# Substitutions in a minibinder against a DjlA N-terminal domain protein

The binder covers a largely helical surface of a co-chaperone DjlA N-terminal domain-containing protein from Acetobacteraceae. This surface combines hydrophobic side chains with acidic and basic ones, and the 64-residue binder meets it with two helices. All structures and effects on binding are computed predictions, not measurements.

Target sequence: MILPETEKARRALEDGFLAGVDGGPPSHPLPPDLHDLRPEALSAASGITDHALLARLVDAGIEGDTLIALSLMPLVAVAWADGSLDEREGGAVLQAAADSGLERGGAAFTLLQEWLAAPPAHALIETWRAYIRDRSAAMDPEARQALRIHVLGRARRVAEVAGCLLGLHPQVSPAEVAMLERLEAAFRS

Starting binder: PPSPASRAVRKLSAAFDELDRLLAQAKAAGDGEAFRETQRLINRFDVLFFFYLLRHFFRSRRRQ

Backbone model:
Amino acid sequence: MILPETEKARRALEDGFLAGVDGGPPSHPLPPDLHDLRPEALSAASGITDHALLARLVDAGIEGDTLIALSLMPLVAVAWADGSLDEREGGAVLQAAADSGLERGGAAFTLLQEWLAAPPAHALIETWRAYIRDRSAAMDPEARQALRIHVLGRARRVAEVAGCLLGLHPQVSPAEVAMLERLEAAFRS
Amino acid sequence: PPSPASRAVRKLSAAFDELDRLLAQAKAAGDGEAFRETQRLINRFDVLFFFYLLRHFFRSRRRQ
């Protein structure tokens, strides 16, 4: 059963994204089709001119049709923080991807599966942090805080679900907390 | 004084905060259907918000 409060929040999200077109300044774009986030489109749309950062993103498999996977990388990092990944943690990450609109068998979904197959390389985590640092440095402080809270909250929720499903302590582990702090540091100077 | 963009970010953030509260409420109540539906909704909009925040900032600087 869908709660009335959940439907109200869904409408608020839809209205909030639409408000950027109707009520915001001309700089507030419509939510794009995620397929438009190709590497060339990313560079043009994102303003990343740092060639080394772009090369690191490409080395991590991030291009237009896989960029969406980068937004989900924190989930992978937290899921592996203890040095192992249980089936429920991996399932929670892949379910989040499917709910976000990633097609099973698509490039981004496949990239996430590859990232989940082994502990993420240090370079992957640092590339994500460099990306966030580059893009968030000039953000208005309120938007940067919103992004920080959103990213960390999502990653924390995955860890909490996995812990609960195992019948273990329902909170995040010390290793997961340390990973969350490492990711959070990308939003600080 | 908040800009129109800042007000939009506040509205979206408030909606995610409410969904987080509802998710915790559904979990505490053992309401599996409400939990799954709320989680699906969060997941659907998480990625859009992530890129909305990043693209909004970048688009305003590169609009020409």

Each mutant is made from the current lead, initially the starting binder, and compared with it.

Mutant 1. R62S replaces a binder loop arginine that has no persistent target contact. Relative to the current lead, it makes the predicted interaction neither stronger nor weaker. Ser62 also stays free of the target, which probably explains the indifference. The substitution is not kept.

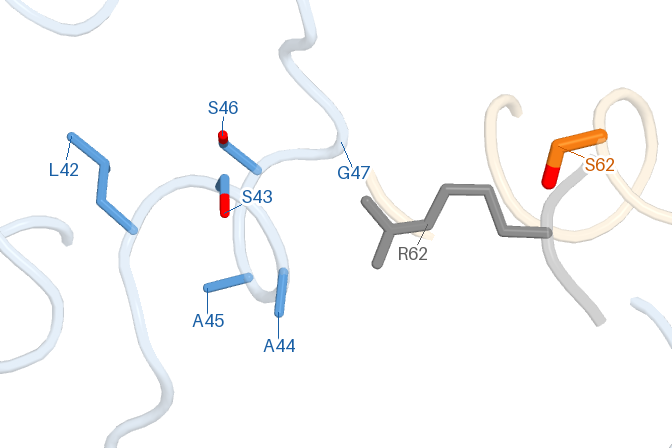
R62S near target Leu42 to Gly47, with the old side chain gray, the new one orange and target residues blue. The close-ups each come from a single predicted structure, whose polar contacts are dashed; some don't hold up in repeat predictions, and the text doesn't count them.

Mutant 2. D20I removes a salt bridge from the binder's first helix to target Arg157, and F49V shrinks a second-helix side chain lying against target Phe17 and His150. The pair is predicted to be a setback. Val49 keeps both partners, but Ile20 finds none and the binder shifts. Either the lost charge pair or the smaller hydrophobic surface could be responsible, and both substitutions are dropped.

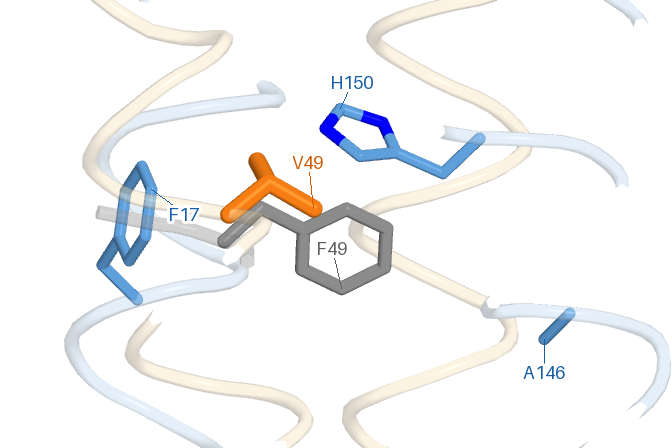
F49V with target Phe17, Ala146 and His150.

Mutant 3. L54R, F58H and R62A alter binder Leu54, which rests on target Tyr131, Arg135 and Leu147, Phe58, which contacts target Arg135, and the unengaged Arg62. This mutant is predicted to be a far weaker binder than the current lead. No reliable pose emerges, and it is discarded. A positive charge in a hydrophobic site beside target Arg135 is a plausible cause, although L54R is not tested alone.

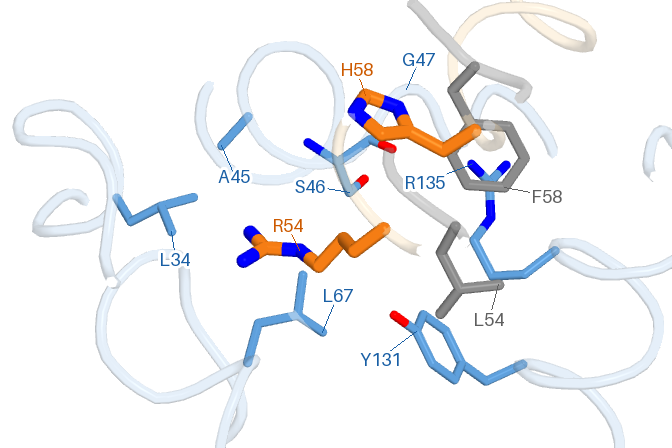
L54R and F58H with target residues including Leu67, Tyr131 and Arg135.

Mutant 4. L53V shortens a second-helix side chain that contacts target Ala143, Ala146 and Leu147. After this substitution, the binder is expected to bind as before. The pose shifts, Val53 meets target Met139, and binder Phe49 takes up contact with target Leu147. This repacking may offset the lost bulk. The current lead stands.

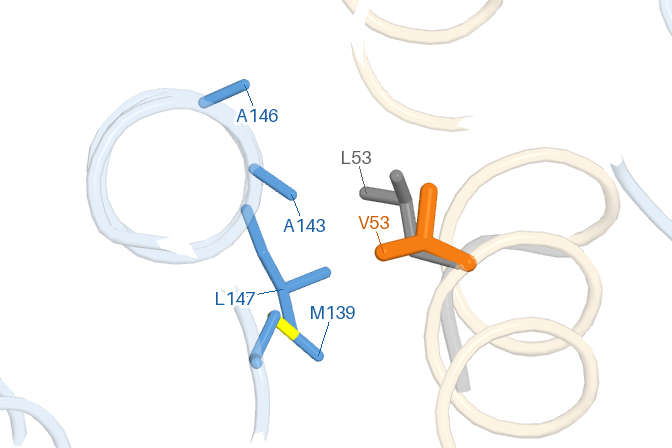
L53V with target Met139, Ala143, Ala146 and Leu147.

Mutant 5. Consider E33K, V47E and Y52A. Binder Glu33 hydrogen-bonds to the backbone of target Met1, Val47 contacts target Leu34, Ile68 and Ser100, and Tyr52 lies on target Phe17. Predicted affinity is sharply lowered, with no credible pose. Burying a carboxylate beside target Ile68 may be costly, but the charge reversal and lost ring could also contribute. None is retained.

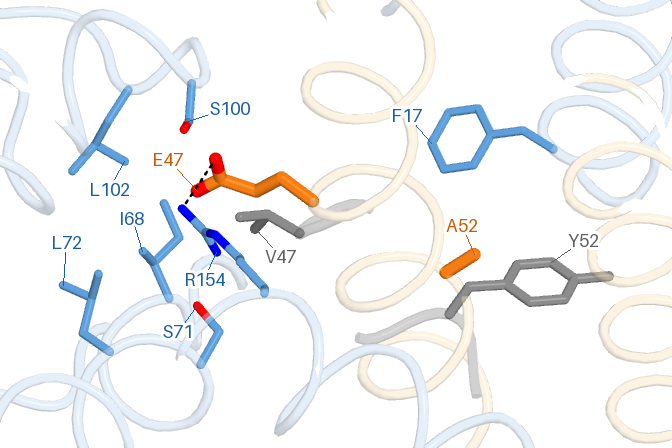
V47E and Y52A with target residues including Phe17, Ile68 and Ser100.

Mutant 6. A34D and V47T change binder Ala34, which grazes target Leu3, and Val47, which sits against target Leu34, Ile68 and Ser100. Together they make the predicted interaction stronger. Asp34 settles against target Leu3 and hydrogen-bonds to Thr6. Thr47 keeps contact with target Ile68 while hydrogen-bonding to Ser100 and Arg154. Threonine adds a hydroxyl to a valine-like shape, which seems to suit this partly polar site, though either substitution could supply the gain. This mutant becomes the current lead.

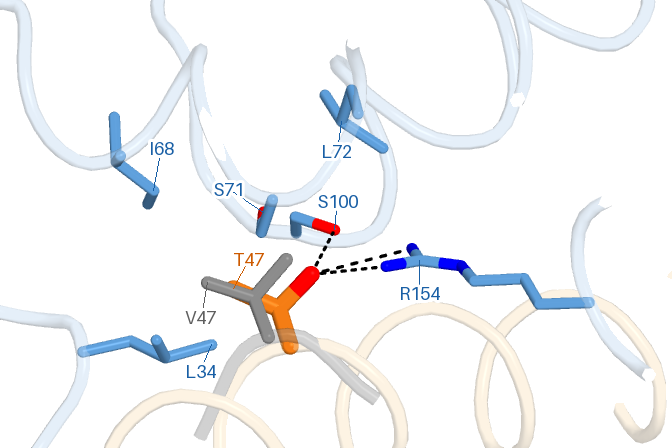
V47T with target residues including Ile68, Ser100 and Arg154.

Mutant 7. A15N, F49Y and F58Y add polar groups to the binder. In the current lead, Ala15 contacts target Ala12 and Leu13, Phe49 contacts target His150, and Phe58 contacts target Pro32 and Leu37. The combination is predicted to be a major setback, and yields no dependable pose. Asparagine may fit poorly in the close hydrophobic contact at position 15, but the added hydroxyls cannot be excluded. All are dropped.

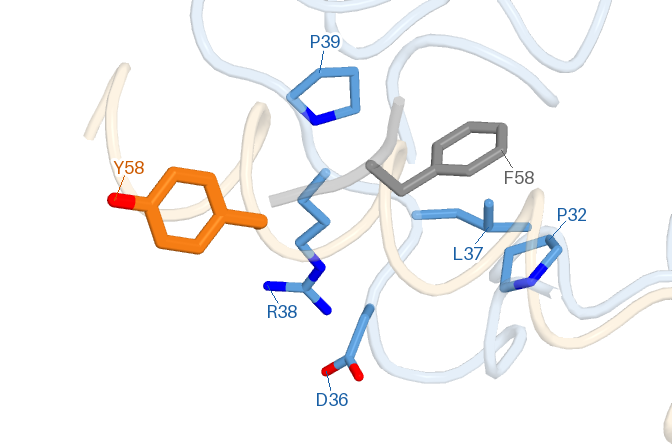
F58Y laid onto the earlier design's pose, with target residues including Pro32 and Leu37.

Mutant 8. F51N replaces a second-helix ring that lies against target Leu67, Ile68 and Ser71. The F51N mutant is predicted to be a much weaker binder than the current lead. It cannot be placed reliably and is rejected. As the only change, it suggests that this patch needs a large hydrophobic group, which a small amide cannot provide.

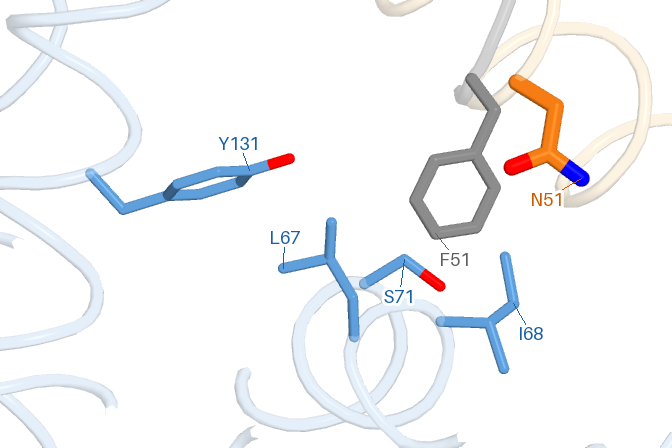
F51N with target Leu67, Ile68, Ser71 and Tyr131.

Mutant 9. R44K, D46Q and F57P are combined. Binder Arg44 sits near the like-charged target Arg10. Asp46 hydrogen-bonds to target His150 and forms salt bridges with Arg154 and Arg157, while Phe57 makes a backbone hydrogen bond with target Ala45. After these substitutions, the binder is predicted to bind more tightly. In a shifted pose, Lys44 pairs with target Glu14, Gln46 hydrogen-bonds to target Arg154, and Pro57 skims target Arg135. Trading repulsion for attraction at position 44 may outweigh the lost salt bridges, but the contributions are not separated. All three enter the current lead.

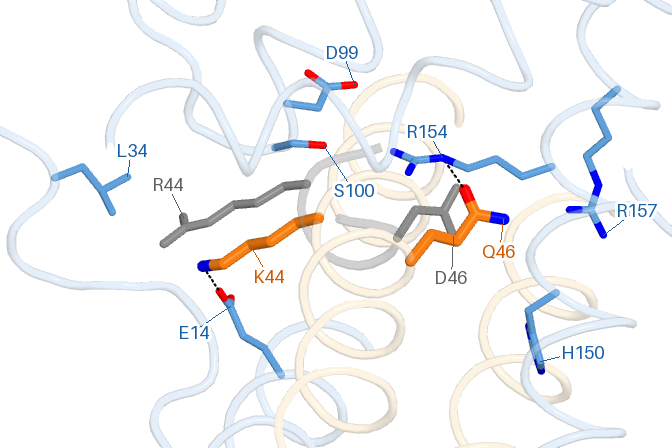
R44K and D46Q with target residues including Glu14, His150, Arg154 and Arg157.

Mutant 10. Consider F50L, at a second-helix ring enclosed by target Ser71, Tyr131, Ile132, Leu147 and Val151. Relative to the current lead, predicted affinity is greatly lowered. Leu50 reaches only target Leu147 and Val151, and the binder moves. Hydrophobicity alone appears insufficient, since the pocket seems to need the ring's reach. Phe50 stays.

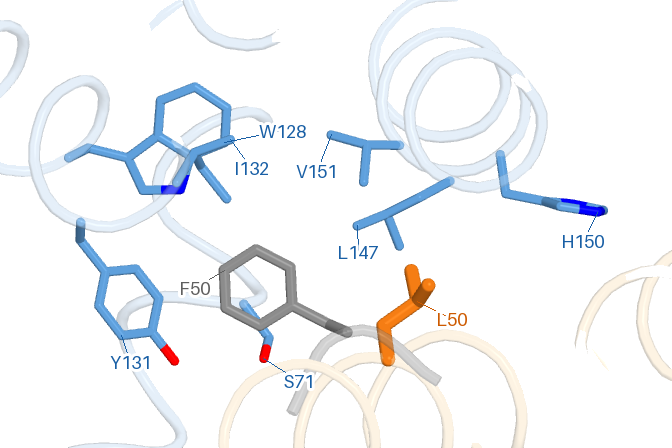
F50L with target residues including Ser71, Tyr131, Ile132, Leu147 and Val151.

Mutant 11. T38N and H56T change binder Thr38, which hydrogen-bonds to target Arg10, and His56, which brushes target Ser27 and His28. They leave the predicted interaction neither stronger nor weaker. The pose shifts, Asn38 hydrogen-bonds to target Thr6 instead, and Thr56 has no lasting contact. One polar contact apparently stands in for another. Neither substitution is kept.

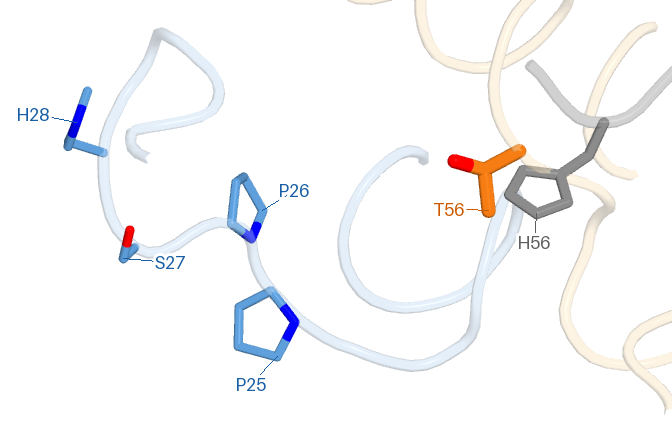
H56T with target Pro25, Pro26, Ser27 and His28.

Mutant 12. L19Y, Y52W and R59Q alter binder Leu19, against target Leu13, Tyr52, against target Val21, Gly24 and Pro25, and Arg59, marginally touching target Ala138. The set is predicted to be a wash. Tyr19 adds contacts with target Ala9 and Arg10, including a hydrogen bond to the latter's backbone. Trp52 lies on target Phe17, Gly20 and Val21, and Gln59 remains peripheral. The larger rings seem to be accommodated without net benefit, and the current lead stands.

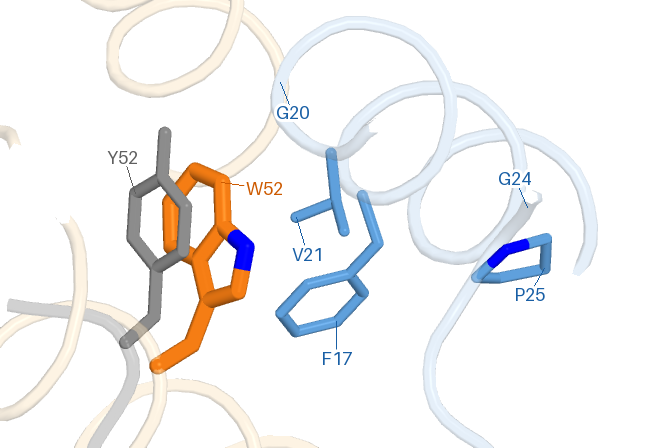
Y52W with target Phe17, Gly20, Val21, Gly24 and Pro25.

Mutant 13. F51W enlarges the binder ring that now contacts target Leu30, Leu67, Ile68 and Ser71. This mutant is predicted to bind no differently from the current lead. Trp51 extends to target Leu70 and Tyr131 and hydrogen-bonds to Ser71, but binder Phe50 loses target Tyr131, so gains and losses may cancel. Together with mutant 8, this suggests that either large aromatic serves here. Phe51 is retained.

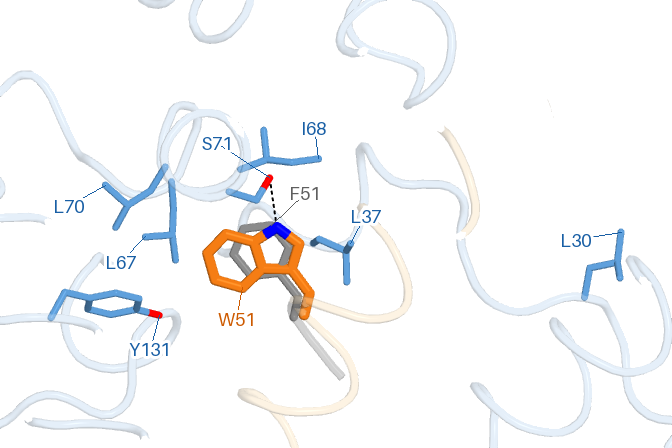
F51W with target residues including Leu67, Ile68, Leu70, Ser71 and Tyr131.

Mutant 14. R40A, F58V and S60A trim binder Arg40, which rests on target Asp99, Phe58, now against target Pro25 and Ala143, and the unengaged Ser60. After these substitutions, the binder is expected to bind as before. Ala40 hardly reaches target Asp99, while Val58 and Ala60 form backbone hydrogen bonds with target Asp140 and Ala138, respectively. Such bonds need no particular side chain, which may explain the tolerance. The set is not kept.

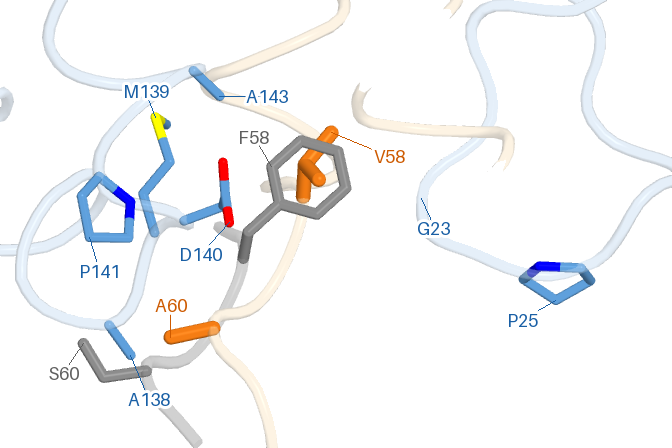
F58V and S60A with target residues including Pro25, Ala138, Asp140 and Ala143.

Mutant 15. Consider K44I, which replaces the binder lysine paired with target Glu14. Predicted affinity is strongly lowered. Ile44 only grazes target Asp99, and the pose shifts. A branched hydrocarbon cannot pair with either acidic residue, so the loss of a long, positive side chain is the likely cause. Lys44 stays.

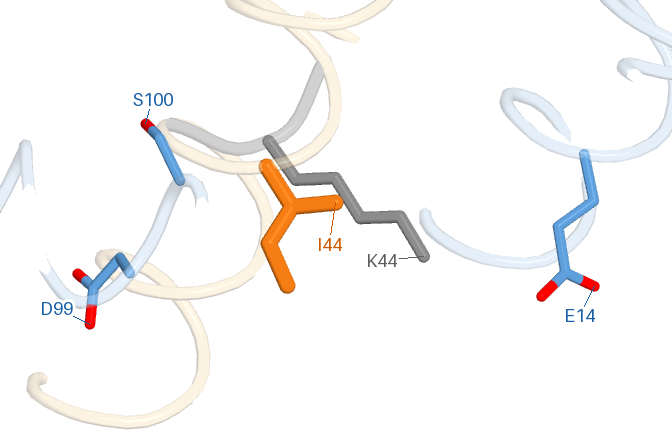
K44I with target Glu14, Asp99 and Ser100.

Mutant 16. L22A, Q25H and P57I change binder Leu22, which contacts target Ala9, and Gln25 and Pro57, which lightly touch target Thr6 and Arg135, respectively. They make the predicted interaction neither stronger nor weaker. In a shifted pose, Ala22 makes little contact, His25 rests on target Leu3, and Ile57 forms a backbone hydrogen bond with target Ala45. These edge positions appear permissive, and the current lead is unchanged.

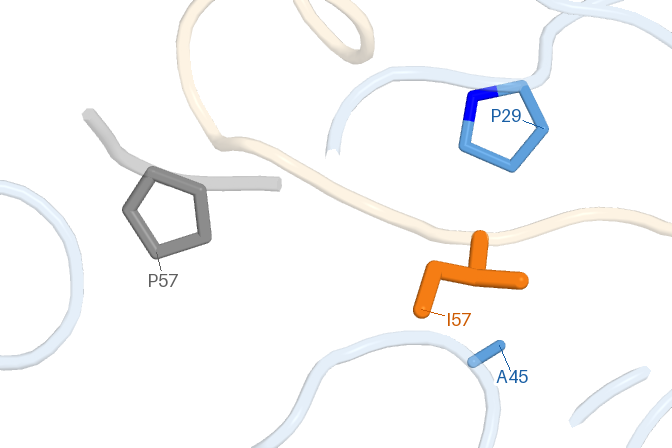
P57I with target Pro29 and Ala45, the old binder laid onto the new pose.

Mutant 17. F45Y adds a hydroxyl to a second-helix ring lying against target Leu13, Glu14 and Phe17. It is predicted to be an improvement. Tyr45 preserves those contacts, reaches target Arg10 and hydrogen-bonds to Glu14. The gain probably comes from satisfying a nearby carboxylate without sacrificing aromatic packing. This mutant becomes the current lead.

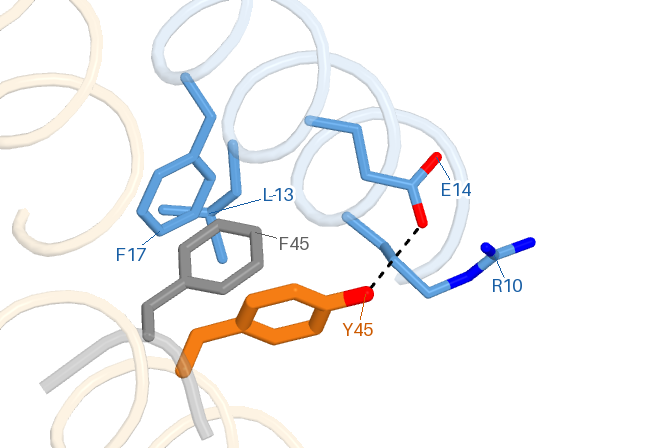
F45Y with target Arg10, Leu13, Glu14 and Phe17.

Mutant 18. A8R and L54S replace binder Ala8, which contacts target Ala19, and Leu54, which lies against target Tyr131, Arg135 and Leu147. The mutant is predicted to be a far weaker binder than the current lead, and no trustworthy pose results. Serine probably leaves the hydrophobic site unfilled, echoing mutant 3, although crowding by Arg8 is also possible. Both are rejected.

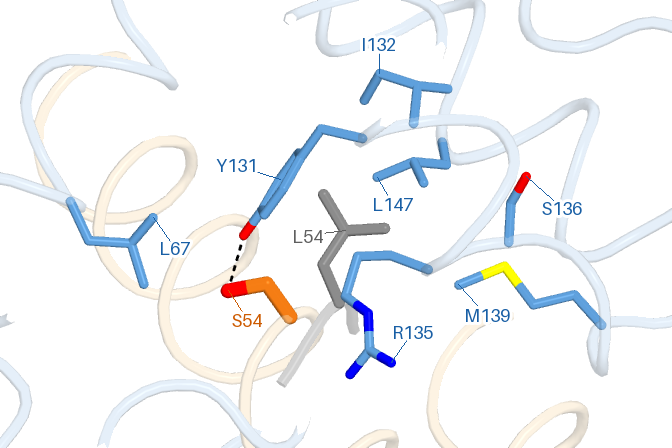
L54S with target residues including Tyr131, Arg135 and Leu147.

The best design overall is mutant 17, carrying A34D, R44K, F45Y, D46Q, V47T and F57P. It is predicted to bind far better than the starting binder, with a confidently modelled interface.

Final binder: PPSPASRAVRKLSAAFDELDRLLAQAKAAGDGEDFRETQRLINKYQTLFFFYLLRHPFRSRRRQ

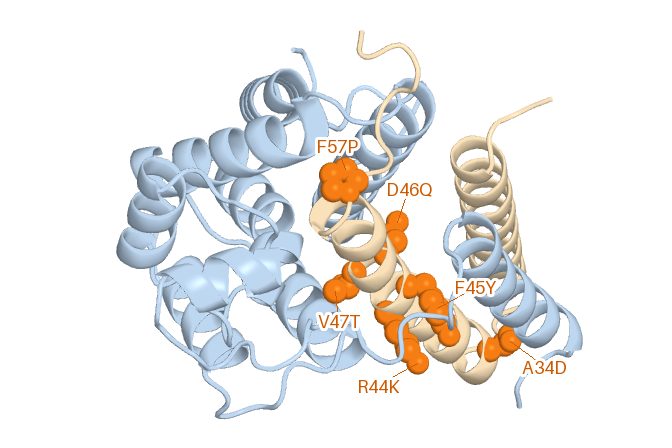
The final complex, with the target pale blue, the binder pale orange and side chains that differ from the start as orange spheres.

The predictions favor a hydrophobic core on the binder's second helix. Position 50 suits phenylalanine, filling the pocket at target Tyr131, Ile132 and Val151, and position 51 suits phenylalanine or tryptophan against target Leu67 and Ile68. Leucine at 54 also appears important, though it is only ever changed alongside other positions. The first helix adds packing around target Leu13 and a salt bridge from Asp20 to target Arg157.

Around this core, the predictions favor polar groups with matching partners. Tyrosine at 45 hydrogen-bonds to target Glu14. Lysine at 44 is strongly preferred to isoleucine, although its salt bridge to target Glu14 is not evident in the final model. Thr47 near target Ser100 and Arg154, Asp34 near target Thr6, and Gln46 near target Arg154 are supported only in combinations. The binder's C-terminal loop tolerates several substitutions. The changes to avoid are shrinking the rings at 50 and 51, making 44 hydrophobic and, less certainly, placing polar residues at 15 or 54 or a charge at 47.